Client: The target is the FAD assembly factor SdhE from Alphaproteobacteria: MQNIETKRKQLLYRSTHRGCKETDILIGEFAEKYIPSFSLQELLDYERVLEIDDVILYDLICEKISPEDSLVDSKIIKLIINFNRIRINAA

My starting antibody Fv, numbered sequentially along each chain, is: VH: QVQLQESGPGLVKPSETLSLTCSVSGGSKSVPFWTWIRQPPGKGLEWVGYILDSGRTAYNPSLKSRITISVAPSKNHFSLELTSMTAADTAVYYCARAGLESAGGPDYWGQGTLVTVSS VL: DIVMTQSPVSLPVTPGEPASISCNSSQSLSKYSGLIFIDWYLQKPGQSPKLMIYLNSDRAFGVPDRFSGSGSGTDFTLKISRVEAEDVGVYYCMQTAQLPHTFGPGTRVDIK

Structure prediction before any mutation:
């Protein structure tokens, strides 16, 4: 079983090194703020979100596609959406 | 459990600047952001603005030119300054924590402090 | 700005009976994500507001299951299945769909 701190470091790295500038920005700031406080279950849920293709993930986070065949009930996706809305509105 | 407490003067003269501080204590796993809300006596609630830990802010446009919200480097208090006070600004002022779970709405509130603008 | 309205203005209740409070927004609070950006607060006499329901239907920690929220688009309802004496106060809806965040004018719930 992975050590929780090893998982935190792994997921933070993956969140900031996806290779797409738009998703690195949207996901990276969220990860830096929230990964330190995630429980093991939240980290596992977050890992599943990172498995989503970059184009699809970006469109979900920016609310450009319908959630009907998506992760609308995902707590993690909801948090990311809310984080980015609040951050974008602040100056 | 997060605790918030407003402090500052209860009486402000017209045209002067209100300065309030909110003390934050207690642990939280969430990464919060900090909000001011006010309530004129006997009336409803009005969102004033919020501040992120980064120092970035969002203000109610109806008050925008008069508001400054700031957060201490230690993150254990944040403040509100509201310039050019008038009788219309008499209200109970609440500080609050906003969380992502509540979609940016306040989930923990201070007890409130009455600020009266009196000539 | 999104204008929030509430009805009724005042709601006298008898303990043990159901109560229903309506909130209406001038614009849809629903987004593509399926999130519905409305919260409900209770302000008991002499106290600060307390979060009761967030994201339309999720109960805040410690809120009894007799409280439920529902609705979509621009029409929303807070229901109390059996009112208790401790439920008196003013209920506010609040939208977080866009800035500025705005509250409804409040519904006063009192014992008859």
């Amino acid at each position: 079983m992975q050590n929780i701190e090893t998982k935190r470091k792994q997921l933070l790295y993956r969140s900031t090194h996806r290779g797409c500038k738009e998703t690195d920005i949207l996901i990276g700031e969220f990860a830096e703020k929230y990964i330190p406080s995630f429980s093991l279950q939240e980290l596992l849920d977050y890992e599943r979100v990172l498995e989503i293709d970059d184009v699809i993930l970006y469109d979900l986070i920016c609310e450009k596609i319908s959630p009907e065949d998506s992760l609308v009930d995902s707590k993690i996706i909801k948090l990311i959406i809310n984080f980015n809305r609040i951050r974008i509105n602040a100056a | 459990q997060v605790q918030l407490q407003e402090s500052g003067p209860g009486l402000v003269k017209p045209s002067e600047t209100l300065s309030l501080t909110c003390s934050v204590s207690g642990g939280s796993k969430s990464v919060p952001f900090w909000t001011w809300i006010r309530q004129p006596p006997g009336k409803g609630l009005e969102w004033v603005g919020y501040i992120l830990d980064s120092g970035r802010t969002a203000y109610n446009p109806s008050l925008k030119s008069r508001i400054t919200i700031s957060v201490a480097p230690s993150k254990n208090h944040f403040s509100l300054e509201l310039t050019s006070m008038t009788a219309a600004d008499t209200a109970v002022y609440y500080c609050a924590r906003a969380g992502l779970e509540s979609a940016g709405g306040p989930d923990y509130w201070g007890q409130g402090t009455l600020v009266t603008v009196s000539s | 700005d999104i204008v929030m309205t509430q009805s009724p203005v005042s709601l006298p209740v008898t303990p043990g009976e159901p109560a229903s409070i309506s909130c209406n927004s001038s614009q849809s609070l629903s987004k593509y994500s399926g999130l519905i950006f409305i919260d409900w607060y209770l302000q008991k006499p002499g106290q600060s507001p307390k979060l009761m329901i967030y994201l339309n239907s999720d109960r805040a920690f410690g809120v009894p299951d007799r409280f439920s929220g529902s609705g979509s688009g621009t029409d929303f309802t807070l229901k109390i299945s059996r009112v208790e004496a401790e439920d008196v106060g003013v209920y506010y809806c609040m939208q977080t769909a866009q800035l500025p965040h705005t509250f409804g004018p409040g519904t006063r719930v009192d014992i008859k």

Where does it sit?

Consultant: On a largely helical surface. The heavy chain covers target Lys33, Tyr34, Leu79 and the stretch from Asn82 to Ala91, while the light chain meets target Glu63, Lys64, Lys78, Arg85 and Asn89. Every structure and binding effect here is predicted, and none is measured.

Client: Take heavy Thr57Leu + light Ser33Phe + light Thr96Leu. The threonines make backbone hydrogen bonds to target Ala91 and Arg85 respectively, and Ser33 hydrogen-bonds to target Glu63. Keep it or drop it?

Consultant: Drop it; predicted binding suffers badly. No reliable pose emerges. Phenylalanine cannot replace serine's hydrogen bond, though any of these mutations could be responsible.

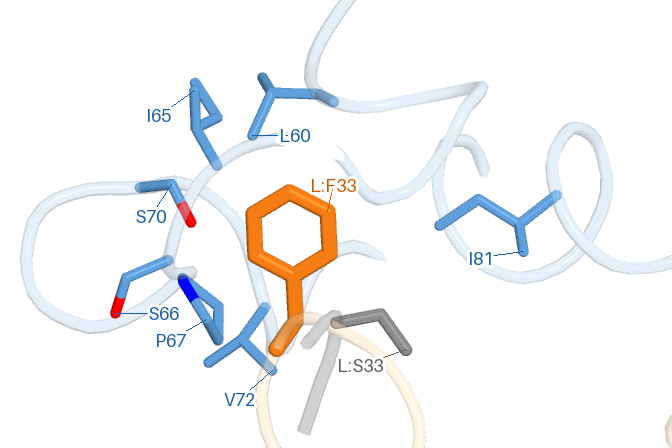
Light Ser33Phe overlaid on the earlier pose near target Ile65, Ser66 and Ile81, with old side chains gray, new orange and target residues blue. Only one of the repeated predictions is pictured each time, with dashes for its possible hydrogen bonds; the text counts only contacts that most of the models share.

Client: Heavy Leu100 rests against target Tyr34, Leu79, Asn82 and Phe83, heavy Glu101 against Leu79, and light Ala97 grazes Arg85. Does heavy Leu100Tyr + heavy Glu101Arg + light Ala97Leu hurt?

Consultant: Yes, it hurts predicted binding severely, leaving the placement uncertain. Larger side chains may crowd that mostly hydrophobic patch.

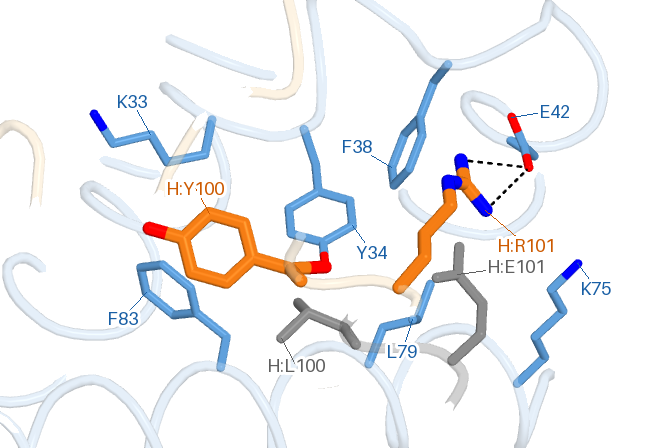
Heavy Leu100Tyr + Glu101Arg near target Tyr34, Leu79 and Phe83.

Client: Would heavy Ala58Val + light Tyr32Pro + light Phe37Tyr help or hurt? Ala58 skims target Asn89 and Ala90, Tyr32 contacts Glu63 and Lys64, and Phe37 lies against Arg85.

Consultant: Help, by prediction, making this the best design so far. Val58 nestles against target Ala90, while Pro32 makes only glancing contact. Tyr37 retains target Arg85 and hydrogen-bonds to Glu63. Its added hydroxyl plausibly suits that carboxylate, but the credit can't be separated.

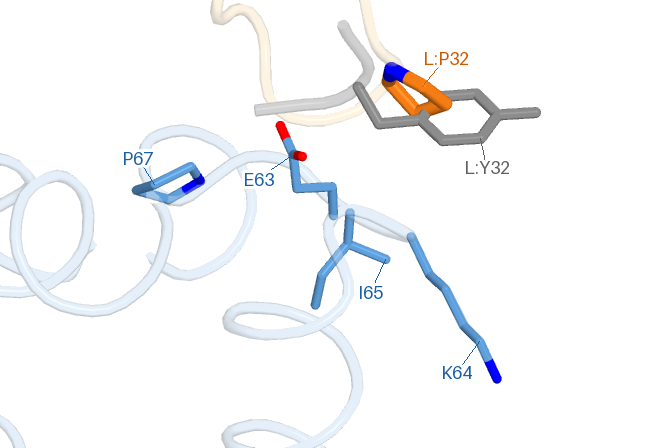
Light Tyr32Pro beside target Glu63 and Lys64.

Client: Building on that, rate heavy Glu101Arg + light Lys31Gln. Glu101 touches target Leu79 and bonds through its backbone to Asn82. Lys31 touches target Glu63, close to the like-charged Arg85.

Consultant: Most likely very harmful in prediction, with no convincing pose. Arginine may be unwelcome near target Lys75 and Lys78, and glutamine gives up the attraction to Glu63.

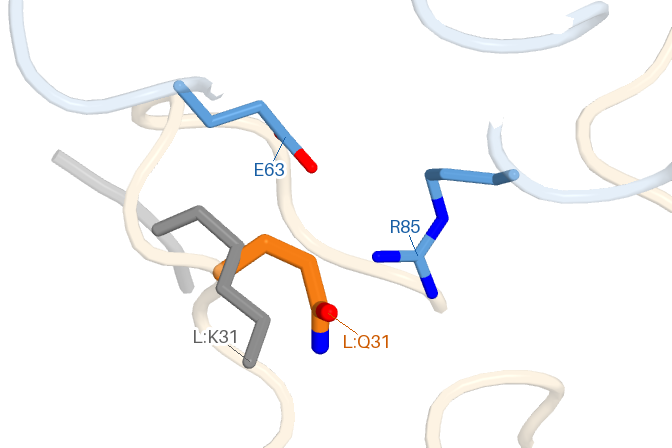
Light Lys31Gln overlaid on the earlier pose beside target Glu63 and Arg85.

Client: Predict the outcome of heavy Asp53Met + light Lys31Gln + light Ser33Asn. Asp53 forms a salt bridge with target Lys33; the light residues both contact Glu63.

Consultant: Complex formation is predicted to be strongly disfavoured. Met53 finds no stable contact and Gln31 moves to target Arg85. Asn33 keeps its bond to target Glu63, but light Tyr37 loses its own. Weakening both charged anchors probably costs dearly.

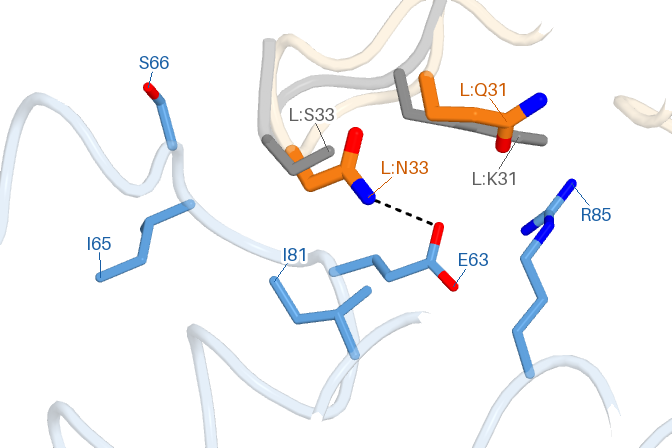
Light Ser33Asn + Lys31Gln near target Glu63 and Arg85.

Client: Would you keep heavy Leu100Met + light Ser33Leu + light Tyr37Phe? Leu100 sits by target Tyr34 and Phe83, and both light residues hydrogen-bond to Glu63.

Consultant: Drop it; predicted binding falls sharply, without a trustworthy pose. Removing the hydroxyls that serve target Glu63 is a likely cause, though methionine may contribute.

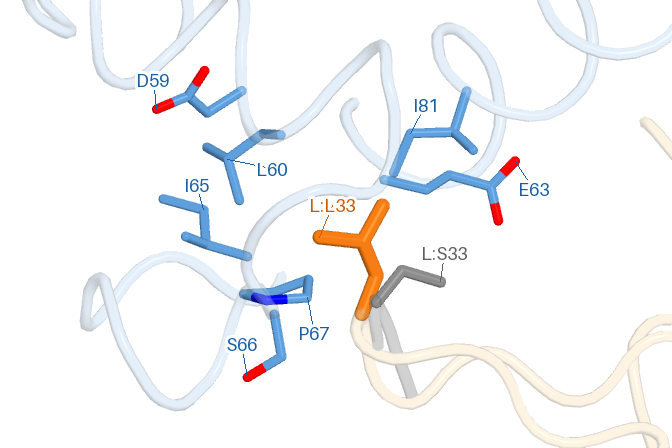
Light Ser33Leu near target Glu63, Ile65 and Ile81.

Client: Does heavy Arg56Tyr + heavy Leu100Gly + light Pro32Ser hurt? Arg56 bonds to the target backbone at Arg87 and Ala90, Leu100 covers the Phe83 patch, and Pro32 brushes the Glu63 loop.

Consultant: Yes, predicted binding is far worse and the pose is unresolved. Glycine probably leaves the patch bare and loosens CDR-H3.

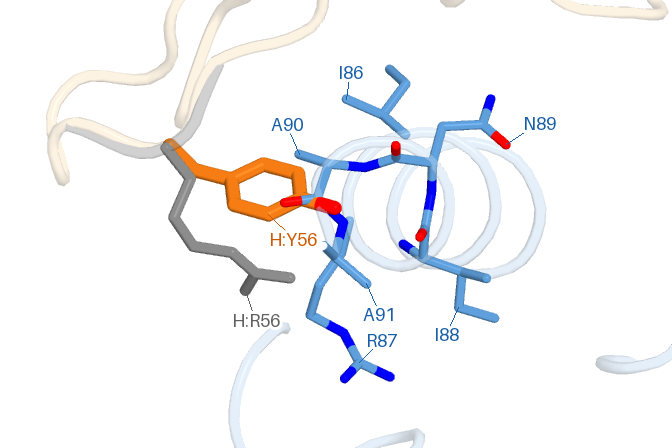
Heavy Arg56Tyr overlaid on the earlier pose near target Arg87, Ala90 and Ala91.

Client: Would heavy Ala103Leu + light Pro32Leu help or hurt? Ala103 hardly reaches target Asn82 and Ile86, and Pro32 only skirts the Glu63 loop.

Consultant: Hurt, in the prediction. Light Leu32 adds no real contact. Leu103 reaches target Lys78 and Leu79, but heavy Leu100 loses Asn82 and Phe83, so the two heavy leucines may compete for room.

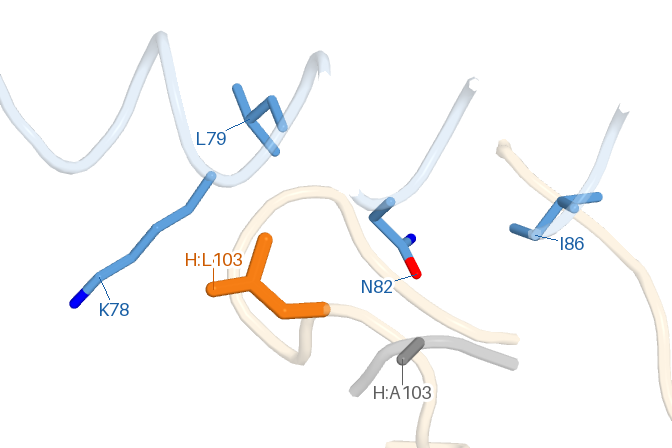
Heavy Ala103Leu near target Lys78, Leu79 and Asn82.

Client: Rate heavy Tyr50Asn + light Leu35Gly + light Thr96Val. Tyr50 lies against target Ile86 and bonds to its backbone, Leu35 touches Lys78 and Ile81, and Thr96 has its backbone bond to Arg85.

Consultant: Harmful to predicted binding, most likely. Val96 preserves the backbone bond, but Asn50 and Gly35 lose touch with the target, probably because they are too short to cover its isoleucines.

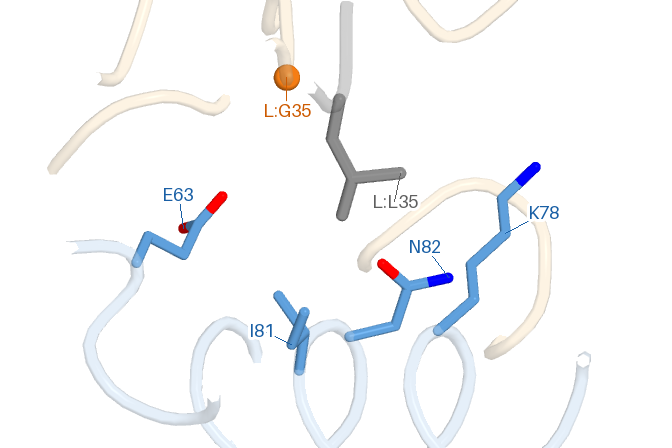
Light Leu35Gly near target Lys78 and Ile81.

Client: What do you predict for heavy Arg56Glu + light Leu99Ala? Arg56 contacts target Arg87, Ala90 and Ala91, and Leu99 touches Asn89.

Consultant: It is predicted to leave complex formation about unchanged, so it isn't adopted. Glu56 only grazes the target and Ala99 loses contact, while heavy Leu52 gains target Ile86. The lost contacts seem dispensable or compensated.

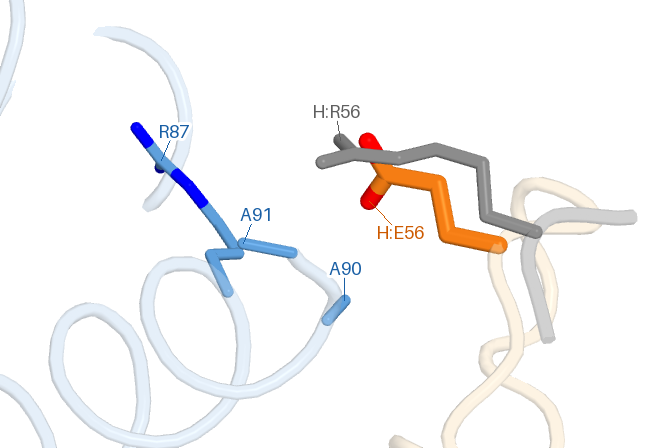
Heavy Arg56Glu near target Arg87, Ala90 and Ala91.

Client: Keep or drop heavy Leu52Lys + heavy Leu100Phe + light Ser33Gly? The old residues meet target Ala90, the Phe83 patch and Glu63, respectively.

Consultant: Drop it; predicted binding is much poorer, with no dependable pose. A lost hydroxyl, a bulky ring or a new charge beside nonpolar surface could each explain it.

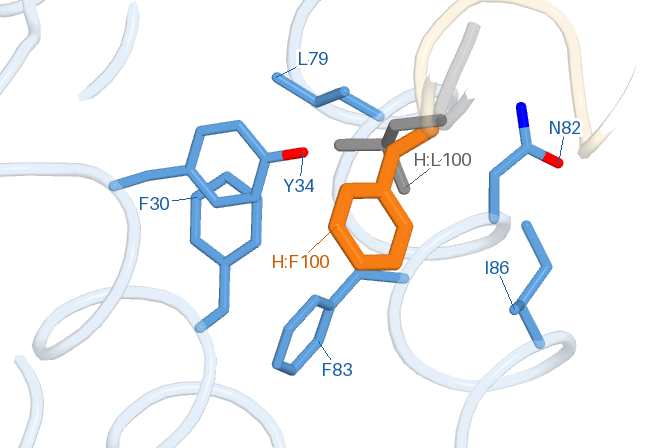
Heavy Leu100Phe near target Tyr34, Leu79 and Phe83.

Client: Does light Ser33Asp + light Leu35Ile hurt? Ser33 bonds to target Glu63, and Leu35 leans on Lys78 and Ile81.

Consultant: Yes, it greatly hurts predicted binding. The antibody shifts, leaving Asp33 just reaching target Ile88 and Ile35 against Arg85. Repulsion between aspartate and target Glu63 is a plausible trigger.

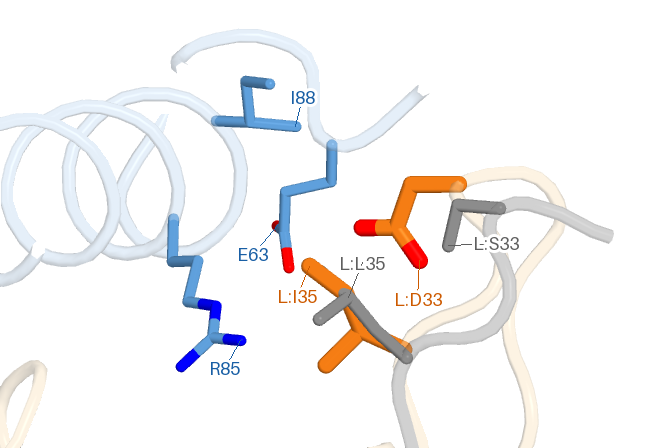
Light Leu35Ile + Ser33Asp near target Glu63, Arg85 and Ile88, with the old binder overlaid on the new pose.

Client: Would heavy Val31Ile + light Pro32Gln help or hurt? Val31 touches target Lys33 and makes a backbone bond to Tyr34; Pro32 skims the Glu63 loop.

Consultant: Neither, really, by prediction, so the best design so far stands. Ile31 has no lasting contact and Gln32 stays marginal, suggesting that neither position bears much load.

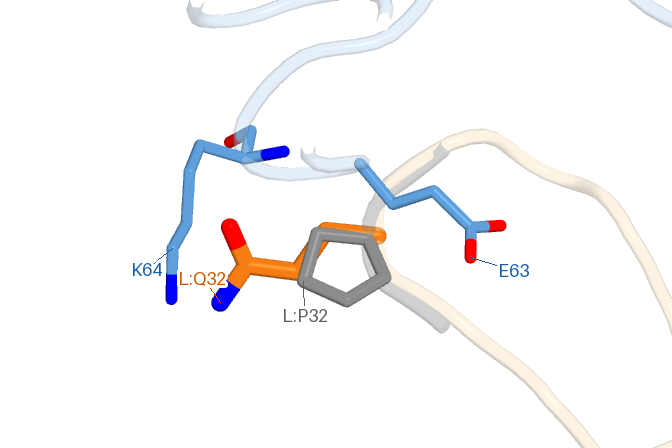
Light Pro32Gln beside target Glu63 and Lys64.

Client: Rate heavy Asp53Pro + heavy Glu101Gly + light Leu55Met. Asp53 pairs with target Lys33, Glu101 contacts Leu79 and Asn82, and Leu55 brushes Asn82.

Consultant: Most likely very harmful to modelled binding. The pose moves, Pro53 and Gly101 disengage, and Met55 stays peripheral. Heavy Leu100 also leaves target Tyr34 and Leu79. Losing the salt bridge and loosening CDR-H3 may both matter.

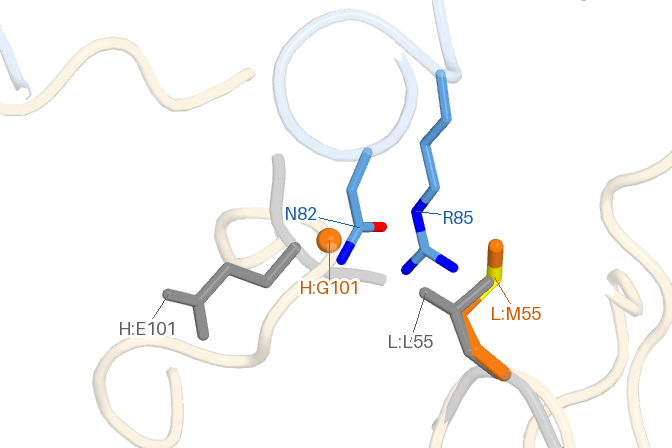
Heavy Glu101Gly + light Leu55Met near target Asn82 and Arg85, with the old binder overlaid on the new pose.

Client: Predict the outcome of heavy Leu100Ser + light Ser33Leu + light Leu35Ile. The old residues engage the target's Phe83 patch, Glu63, and Lys78 with Ile81, respectively.

Consultant: Complex formation is predicted to be heavily disfavoured, and no pose is credible. The chemistry looks reversed, with a polar residue facing a greasy patch and a greasy one facing a carboxylate.

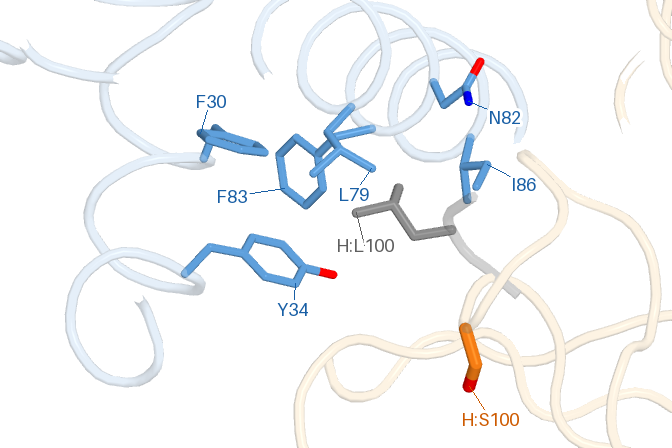
Heavy Leu100Ser overlaid on the earlier pose near target Tyr34, Leu79 and Phe83.

Client: Would you keep heavy Pro32Leu + heavy Glu101Tyr? Pro32 has no consistent target contact, and Glu101 meets target Leu79 and Asn82.

Consultant: Keep it; predicted binding improves, giving a new best design so far. Leu32 covers target Phe83 and Ile86. Tyr101 lies against target Phe38 and Leu79 and hydrogen-bonds to Glu42 and the Ser37 backbone. Heavy Leu100 trades target Leu79 and Asn82 for Lys33 and a backbone bond to Tyr34. Together they probably bury more hydrophobic surface.

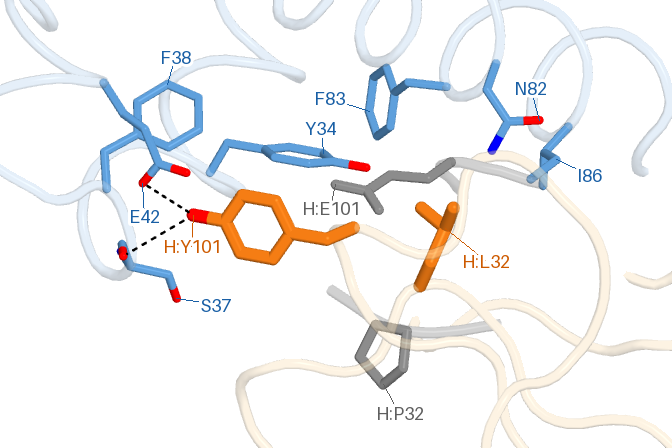
Heavy Glu101Tyr + Pro32Leu near target Phe38, Glu42, Phe83 and Ile86, with the old binder overlaid on the new pose.

Client: From there, does heavy Arg56Gly + heavy Ala103Leu + light Leu99Ile hurt? Arg56 touches target Ala90 and Ala91 near the like-charged Arg87, Ala103 grazes Leu79 and Asn82, and Leu99 touches Asn89.

Consultant: No, it helps predicted binding and is carried forward. Gly56 makes little contact but removes the charge clash, Ile99 retains target Asn89, and Leu103 settles against Lys78, Leu79 and Asn82. Ala103Leu was part of a losing step earlier. Heavy Leu100's move may have made room, though the accompanying mutations also differ.

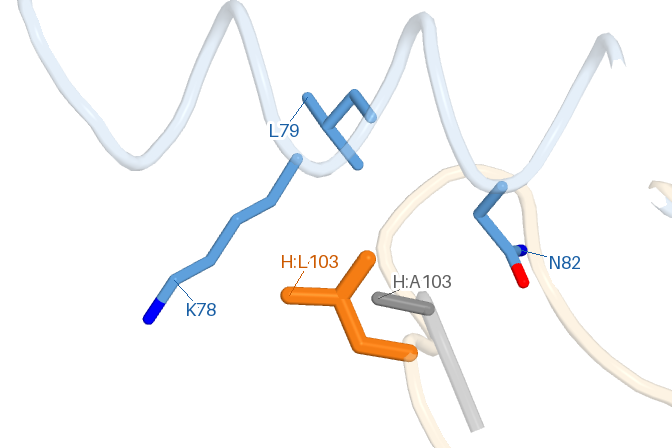
Heavy Ala103Leu near target Lys78, Leu79 and Asn82.

Client: Which design is best overall?

Consultant: That last one, predicted to bind far better than the start, with a confidently modelled interface. It carries heavy Pro32Leu + Arg56Gly + Ala58Val + Glu101Tyr + Ala103Leu and light Tyr32Pro + Phe37Tyr + Leu99Ile.

Its sequence is: VH: QVQLQESGPGLVKPSETLSLTCSVSGGSKSVLFWTWIRQPPGKGLEWVGYILDSGGTVYNPSLKSRITISVAPSKNHFSLELTSMTAADTAVYYCARAGLYSLGGPDYWGQGTLVTVSS VL: DIVMTQSPVSLPVTPGEPASISCNSSQSLSKPSGLIYIDWYLQKPGQSPKLMIYLNSDRAFGVPDRFSGSGSGTDFTLKISRVEAEDVGVYYCMQTAQIPHTFGPGTRVDIK

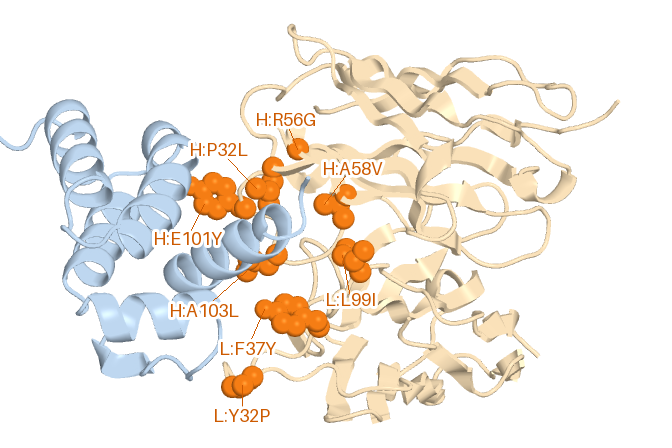
The whole final complex, with the target pale blue, the binder pale orange and side chains differing from the start as orange spheres.

Client: So what does this target want?

Consultant: The predictions favour hydrophobic cover flanked by polar anchors. On the heavy chain, that means Leu32, Phe33 and Tyr50 around target Ile86, Leu100 against Tyr34, and Leu103 against Leu79. Heavy Tyr101 offers a ring for target Phe38 and a hydroxyl for Glu42, while heavy Asp53 pairs with target Lys33. Target Glu63 is best served by light Lys31 and the hydroxyls of light Ser33 and Tyr37.

Heavy positions 31 and 56 and light positions 32 and 99 look more tolerant. The predictions discourage replacing heavy Leu100, heavy Asp53 or light Ser33, shortening heavy Tyr50 or light Leu35, and putting arginine or glycine at heavy 101. Every step combines mutations, so each of these preferences remains an inference.